# Side-chain swaps in a nanobody modelled against a DUF866 protein

The target was a DUF866-domain-containing protein from Teratosphaeriaceae, with the sequence: MLAIAITAELNGVTDLQPEDTEQTPFYYTFKVQCTSCREVHPNWVSVSRFETNEQSGSRGDANFVWRCKNCKREHSANITDIPKAYPQQSPAKAKNILTLDCRGLEFVEFKADGAWKARGVESGTKFADIDLTEGEWFDYDEKAGEEVSIKDVKWEIRRA

The starting binder was a nanobody (VHH), with the sequence: QVQLVESGGGVVQPGRSLRLSCAASGFKFSYRVMGWYRQAPGKQRELVASISSSGSNTNYADSVKGRFTISRDNSKNTMYLQMNSLKPEDTAVYYCARGKGQSRITLESVKYWGQGTQVTVSS

Here is the predicted structure of the unmutated complex.
């Protein structure tokens, strides 16, 4: 089992999470490595909780199916649970937000490509379409009358 | 990569109008607050106008309120500045800037700038 973990400094916002629904899926973007031949695929790949991809040999479906070009083996991954929200906390601590069951492959790098959402800690102001690809985000909470931010965003892929 | 390209600057007489454009690429334009900054020789770069990611909220420096209008077209990844009733004190290089969030931009938050377009207002 692999997990995506986030560490981030949240100021004025909490419950940071992907916008990930069946109507508007979040696409989790990774670099993938074959565990058999250790080749890293040169292009980013995307995995959705809501995709159903057929595996060869009538082995059923998985969220992600990938054939290593070097060894020609077919590998798969499944997202095993809904994404978790990351809370405002001091000090900032790492938290697993997504878990994956990977068969014959590993994800070796994660890119926070996609829309994130959060809410104002006391105000409940909804923040949508948050872009974290540059490791930070700043805005203003009109209801609370204060600046808010997400800073020092770090991603880690680790065993869960 | 992030690119911001300004155009539409020039030399005009006082009282005339100009329209600036900023073409953006390499990022999710519709997710970001955008702004116009300007810098006159020997002065600090200052915010002229900003516009929220959706275009629903705008802010203006006091010196340009009622004369300048910021707008954006998210389908074309383009921001605009309509500058009416231009004055000699509007003479500056105008820069397109991208913020880090959706509604608020500050000078300290800007990582990416365009090359600038010169606006000169003189008789």
């Amino acid at each position: 089992m692999l997990a995506i973990a986030i560490t981030a400094e949240l100021n004025g916002v909490t419950d940071l999470q992907p916008e990930d629904t069946e109507q508007t899926p979040f696409y989790y973007t990774f670099k993938v490595q074959c565990t058999s031949c250790r080749e890293v695929h040169p292009n980013w790949v995307s995995v959705s909780r809501f995709e159903t991809n057929e595996q060869s040999g009538s082995r059923g479906d998985a969220n992600f199916v990938w054939r290593c070009k070097n060894c020609k083996r077919e590998h798969s991954a499944n997202i095993t649970d809904i994404p978790k929200a990351y809370p405002q906390q001091s000090p900032a601590k790492a938290k697993n937000i997504l878990t994956l069951d990977c068969r014959g492959l590993e994800f070796v790098e994660f890119k926070a490509d996609g829309a994130w959402k959060a809410r104002g800690v006391e105000s409940g102001t909804k923040f949508a379409d948050i872009d974290l690809t540059e490791g930070e985000w700043f805005d203003y909470d009109e209801k609370a009358g204060e600046e808010v931010s997400i800073k020092d965003v770090k991603w880690e892929i680790r065993r869960a | 990569q992030v690119q911001l390209v300004e155009s539409g600057g020039g030399v005009v007489q006082p009282g005339r109008s100009l329209r600036l454009s900023c073409a953006a690429s390499g990022f999710k334009f519709s997710y970001r607050v955008m702004g116009w900054y300007r810098q006159a020789p020997g002065k600090q770069r200052e915010l002229v106008a900003s516009i929220s990611s959706s275009g629903s909220n705008t802010n203006y420096a006091d010196s340009v309120k009622g004369r300048f209008t910021i707008s954006r077209d998210n389908s074309k990844n383009t921001m605009y500045l309509q500058m009416n009733s231009l004055k000699p004190e509007d003479t500056a290089v105008y820069y397109c800037a991208r913020g880090k969030g959706q509604s608020r931009i500050t000078l300290e938050s800007v990582k990416y700038w365009g090359q600038g377009t010169q606006v000169t207002v003189s008789s």

The site combined target strand residues (Trp137 to Tyr140, and Glu147) with loop residues (Asp113 to Ala115, Ala128 to Asp131, Glu134, Glu136 and Glu142). It was an acidic surface that included three aromatic side chains. Residues are numbered sequentially along each chain, not by an antibody scheme.

Both the structures and the effects of the swaps were computed rather than measured. Each candidate was made from, and compared with, the best design up to that point, called the working design.

## Y112F

The first candidate replaced Tyr112 in the binder's CDR3 with phenylalanine. The starting design could not be placed reliably on the target, so the tyrosine had no assignable contacts. In the prediction, the Y112F mutant looked like an improvement, and it became the working design. A defined complex emerged, but Phe112 only grazed target Glu134, too little to explain the gain.

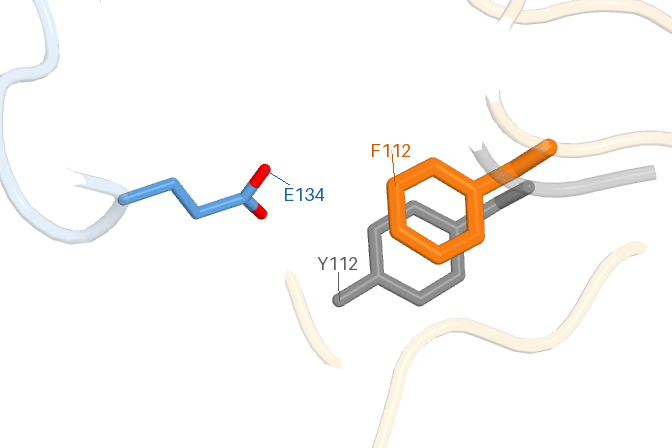
Y112F beside target Glu134, with the old side chain in gray, the new one in orange and target residues in blue. Each close-up shows one of several predicted models, with close polar atoms joined by dashes; the discussion ignores those that don't recur across predictions.

## F27Y

This swap added a hydroxyl to Phe27 in CDR1, which had no consistent contact with the target. What the F27Y variant did to predicted binding, relative to the working design, was reduce it. The nanobody no longer had a dependable placement, for reasons the contacts did not reveal, and Phe27 was kept.

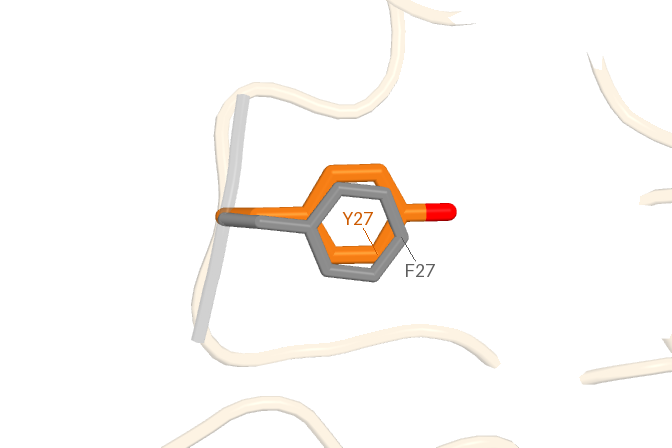
F27Y, with no target residue near enough to be drawn.

## Y31A/G101E

In CDR1, Tyr31 lay against target Ala115, Asp129 and Asp131, while Gly101 in CDR3 shared a backbone hydrogen bond with target Phe138. In essence, Y31A/G101E sharply reduced predicted binding, and it was set aside. No reliable complex was obtained. Alanine may have removed useful packing, or glutamate may have been repelled by the acidic site, but the two effects could not be separated.

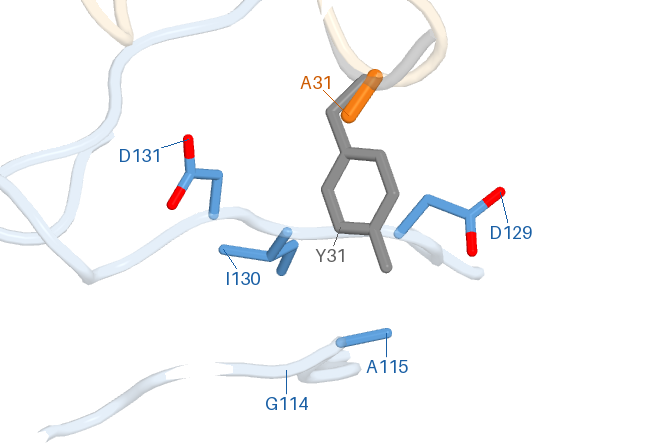
Y31A, laid onto the earlier design's pose, with target Ala115, Asp129 and Asp131.

## K100I

Lys100 in CDR3, here replaced by isoleucine, formed a salt bridge with target Glu136 and rested on Phe138. The K100I mutant looked like a step backward in the model, and lysine was retained. The binding geometry became uncertain. Isoleucine offers hydrocarbon for packing but cannot pair with a carboxylate, so the lost charge was a plausible cause.

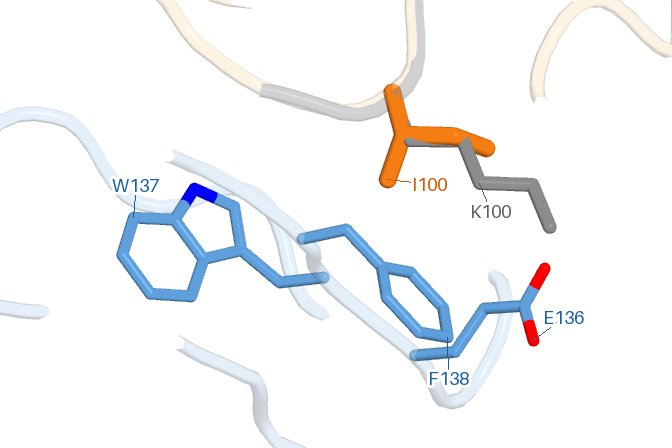
K100I, laid onto the earlier design's pose, with target Glu136, Trp137 and Phe138.

## R104A

This candidate truncated Arg104 in CDR3, which lay against target Tyr140 and formed a salt bridge with Glu142. The effect of R104A on predicted binding was a large reduction, and the swap was rejected. The model found no convincing arrangement, probably because a methyl group could neither cover the ring nor pair with the acid.

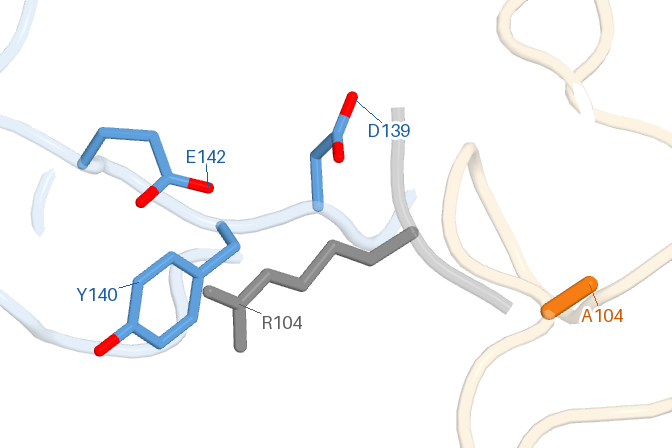
R104A, superimposed on the earlier design's pose, with target Asp139, Tyr140 and Glu142.

## R32K

Arg32 in CDR1 formed salt bridges with both Asp131 and Glu134 of the target, and the swap to lysine preserved its charge. What R32K did was greatly weaken modelled binding, so arginine stayed. The variant could not be positioned with confidence. Charge alone seemed insufficient in this background, perhaps because the broad guanidinium group of arginine spans two carboxylates more readily than a single amine does.

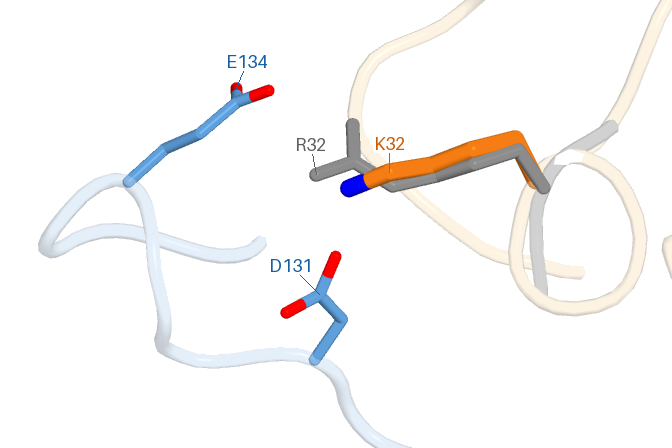
R32K with target Asp131 and Glu134.

## Y31N/F112N

Asparagine replaced two binder aromatics: Tyr31, which lay on target Ala115, Asp129 and Asp131, and Phe112, which brushed Glu134. The Y31N/F112N mutant appeared in the prediction to be a setback and was not carried forward. Its placement was unresolved. A small amide would supply less packing surface than either ring, although neither swap could be blamed individually.

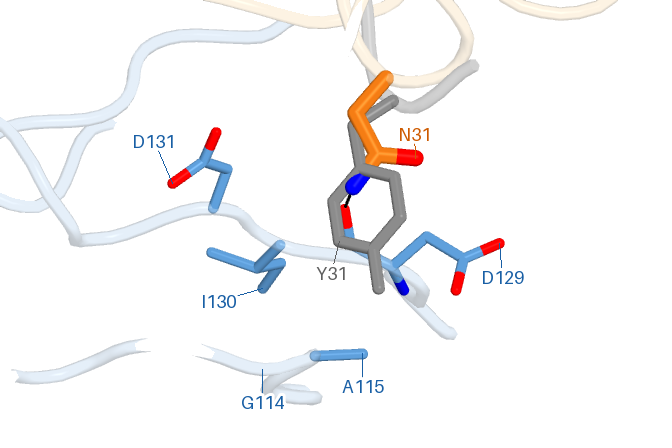
Y31N with target Ala115, Asp129 and Asp131.

## R104V

Valine was next tried in place of binder Arg104, the partner of target Tyr140 and Glu142. What R104V did to computed binding was lower it steeply, leaving the working design unchanged. As with alanine, no trustworthy complex resulted. A little more hydrophobic bulk apparently could not substitute for the reach and charge of arginine.

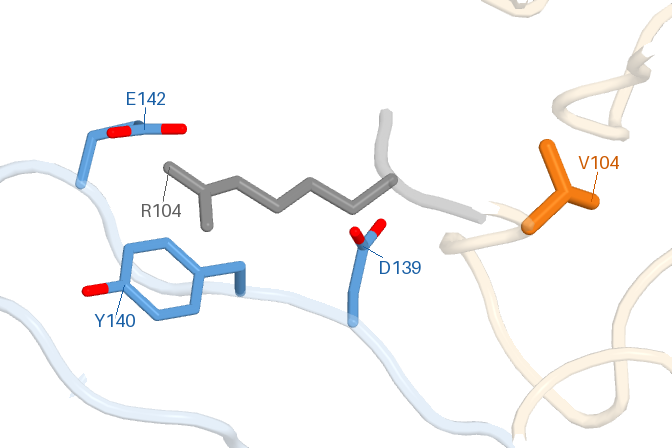
R104V, laid onto the earlier design's pose, with target Asp139, Tyr140 and Glu142.

## Y31R

This candidate changed only binder Tyr31, exchanging the ring that covered target Ala115, Asp129 and Asp131 for arginine. Essentially, Y31R left predicted binding as it was, and tyrosine was kept. Arg31 lay against the same three residues and added a salt bridge to Asp129, while binder Gln102 lost its packing against target Trp137. The gain and loss may have cancelled, and the position seemed to tolerate a long side chain without a ring.

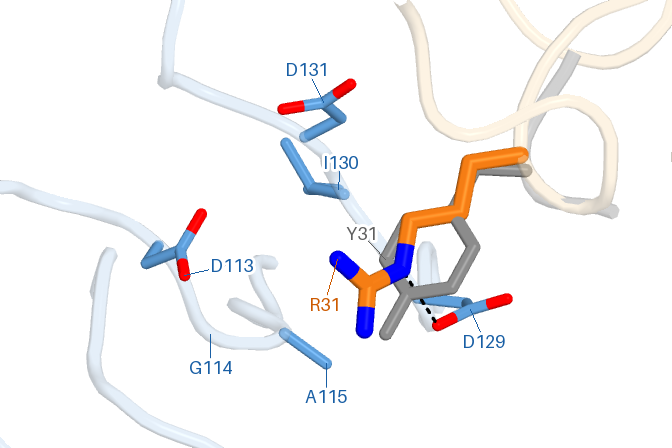
Y31R with target Asp113, Ala115, Asp129 and Asp131.

## Y31R/R32K

The same swap was then combined with lysine at position 32, altering both the packing of binder Tyr31 and the salt bridges from Arg32 to target Asp131 and Glu134. The Y31R/R32K mutant looked like a loss in predicted binding and was dropped. No dependable contacts could be assigned. The single swaps pointed to R32K as the likelier cause.

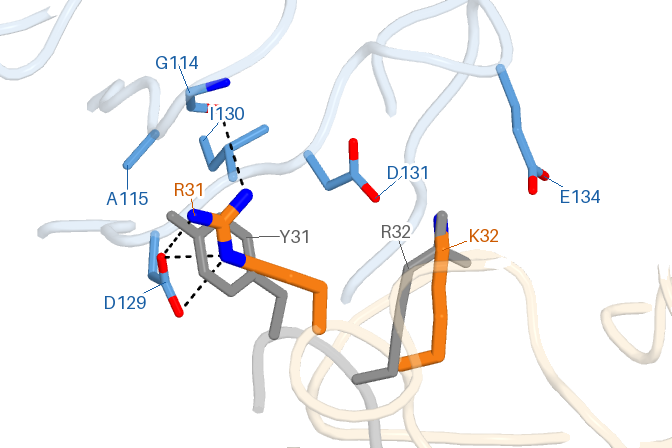
Y31R/R32K with target Ala115, Asp129, Asp131 and Glu134.

## K100V/G101W

Two CDR3 neighbours changed together. Lys100 had paired with target Glu136 and rested on Phe138, and Gly101 had bonded to the Phe138 backbone. What K100V/G101W did to predicted binding was improve it, and this candidate became the working design.

Val100 still touched Phe138, while Trp101 spread over target Phe138, Asp139, Tyr140 and Glu147. Binder Gln102 took up the backbone bond to Phe138 and released target Ala128. In CDR1, Arg32 lost both salt bridges, and Lys28 gained one with target Asp131. The new aromatic surface plausibly outweighed the losses, though this candidate isolated neither swap.

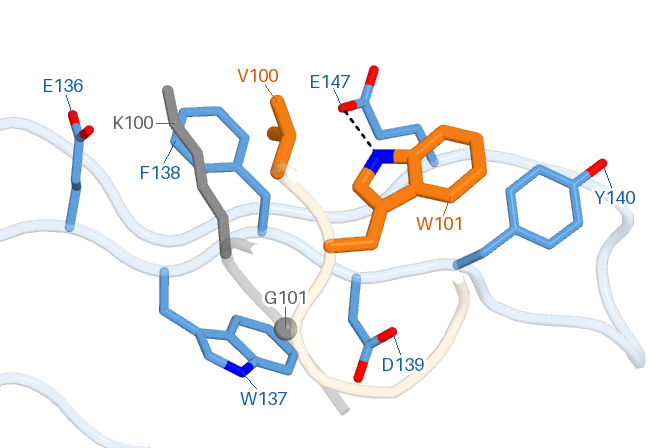
K100V/G101W with target Glu136, Phe138, Asp139, Tyr140 and Glu147.

## R98Q/V100I

In CDR3, Arg98 formed a salt bridge with target Glu134, and Val100 sat against Phe138. Taken together, R98Q/V100I reduced modelled binding, and neither swap was kept. Gln98 made no lasting contact, Ile100 only skimmed target Glu147, and the nanobody shifted. Its Lys28 left target Asp113 and Asp131 for Glu134, and its Tyr31 gained hydrogen bonds to Thr133 and Glu134. Removing a charged anchor may have allowed the slip, but the bulkier isoleucine could also have contributed.

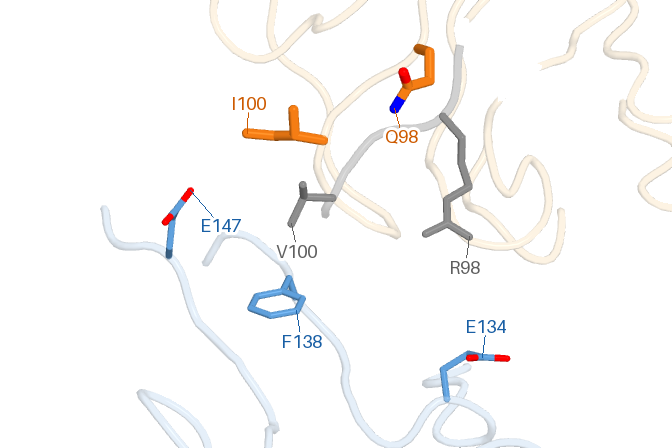
R98Q/V100I with target Glu134, Phe138 and Glu147.

## V100K

Binder Val100, which touched target Phe138, was returned to lysine while Trp101 stayed. The V100K mutant looked like an advance in the prediction and was adopted. Lys100 kept the Phe138 contact and formed a salt bridge, now with target Glu147 instead of Glu136. A residue able both to pack and to pair with an acid seemed preferable, implying that the earlier double swap had owed its gain to tryptophan.

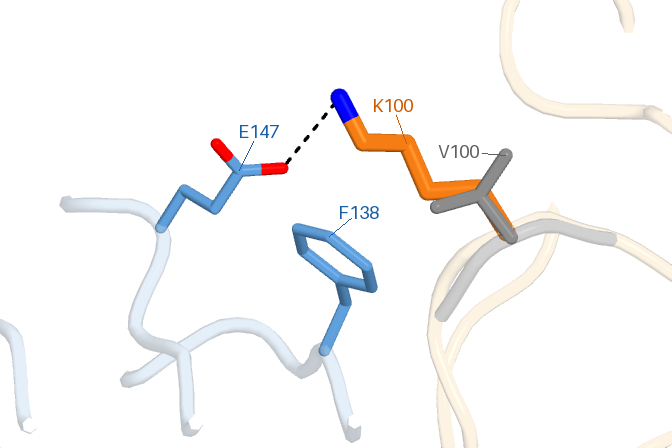
V100K with target Phe138 and Glu147.

## R104N

Binder Arg104 still engaged target Tyr140 and Glu142 when it was swapped for asparagine. The effect of R104N on expected binding was a severe reduction, and arginine remained. The model again failed to settle on a complex, suggesting that a short, neutral polar group could no more replace arginine than alanine or valine could.

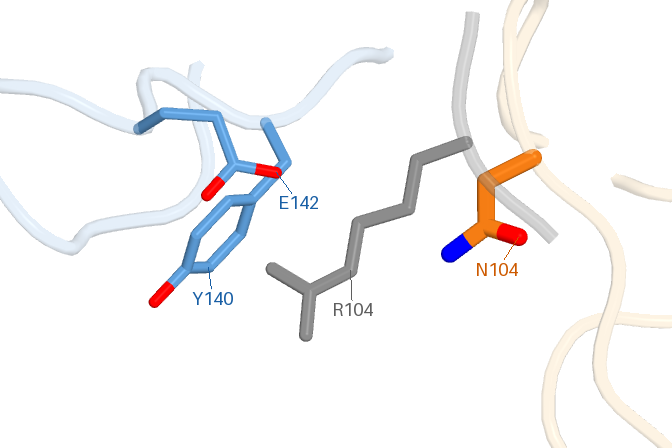
R104N with target Tyr140 and Glu142.

## F27Y/F112Y

Two binder phenylalanines became tyrosines: Phe27, which now lightly touched target Glu134, and Phe112, which had no persistent contact. What F27Y/F112Y did was strengthen predicted binding, and both swaps were carried forward.

Neither tyrosine held a steady contact. Binder Gln102 regained its hydrogen bond to the target Ala128 backbone and added packing and a hydrogen bond with Asp139, while losing a bond to the Asp131 backbone and its packing on Trp137. Binder Arg98 lost its salt bridge to Glu134. These indirect changes did not clearly explain the gain. Tyrosine had earlier fared worse than phenylalanine at each position, so its effect appeared to depend on the surrounding sequence.

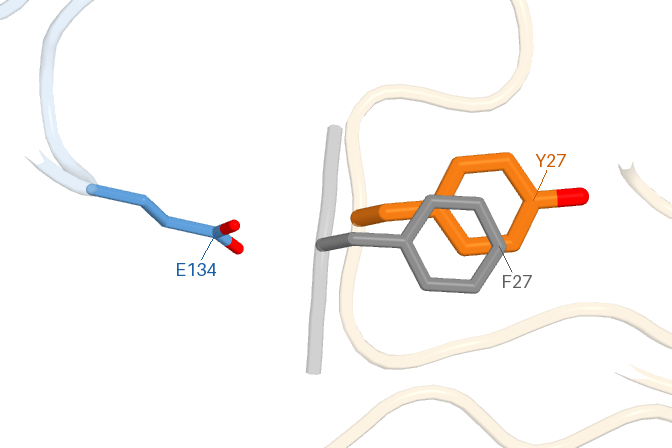
F27Y with target Glu134.

## W101Y

Binder Trp101, here swapped for tyrosine, covered target Phe138, Asp139, Tyr140 and Glu147 and hydrogen-bonded to Glu147. The W101Y mutant looked like an improvement in the model and became the working design. Tyr101 kept all these contacts except that with Tyr140. Binder Arg98 recovered its salt bridge to Glu134, and Gln102 traded its Asp139 contacts for packing on Trp137. The smaller ring may have preserved the useful interactions while letting its neighbours settle.

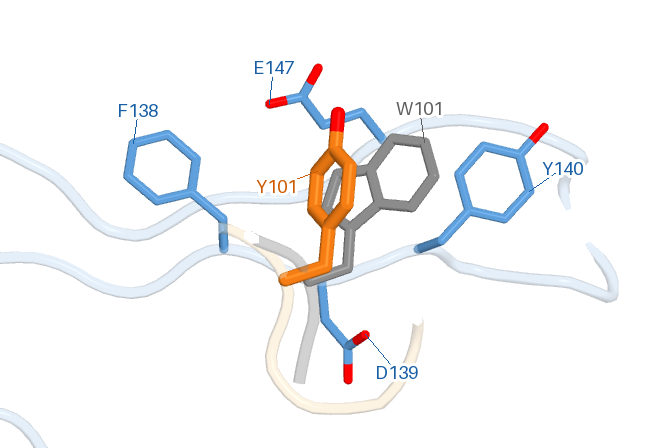
W101Y with target Phe138, Asp139, Tyr140 and Glu147.

## The resulting design

The best design of the series had the sequence: QVQLVESGGGVVQPGRSLRLSCAASGYKFSYRVMGWYRQAPGKQRELVASISSSGSNTNYADSVKGRFTISRDNSKNTMYLQMNSLKPEDTAVYYCARGKYQSRITLESVKYWGQGTQVTVSS

It differed from the start only by F27Y/G101Y, since positions 100 and 112 had reverted. Its predicted binding was far better than that of the start, and its interface was modelled with confidence.

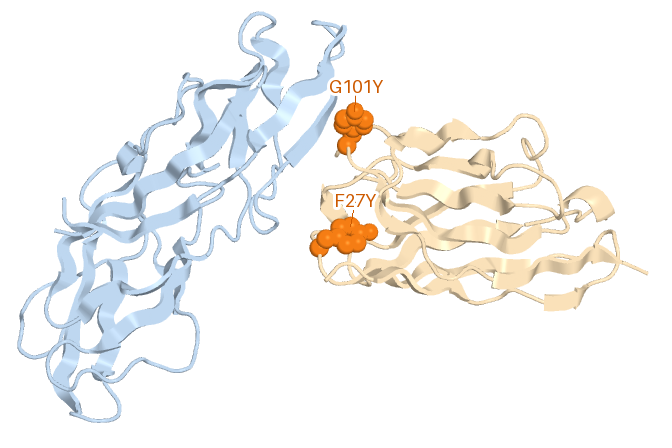
The whole final complex, with the target in pale blue, the binder in pale orange and side chains differing from the start as orange spheres.

## What the target wants from a binder

The predictions favored long, positively charged side chains facing the target's acids. The clearest case was binder Arg104, on target Tyr140 and Glu142, where every replacement was very costly. Lysine was preferred at binder position 100, against Phe138 and Glu147. Binder Lys28, Arg98 and Lys111 paired with target Asp113, Glu134 and Glu136 respectively, although none was varied alone.

At binder position 101, the predictions favored an aromatic ring that could lie on Phe138 and hydrogen-bond to Glu147, with tyrosine ahead of tryptophan. Beside it, Gln102 and Ser103, never varied, hydrogen-bonded along the target strand from Trp137 to Asp139. Binder position 31 accepted either tyrosine or arginine against target Asp129 and Asp131.

The predictions disfavored shortening Arg104, placing branched hydrophobic residues at position 100, and replacing Arg32 with lysine while it bridged two acids. Small residues at 31, glutamine at 98 and glutamate at 101 were suspect, but appeared only in double swaps. Positions 27 and 112 mattered despite making little contact, and their preferences did not transfer reliably between backgrounds.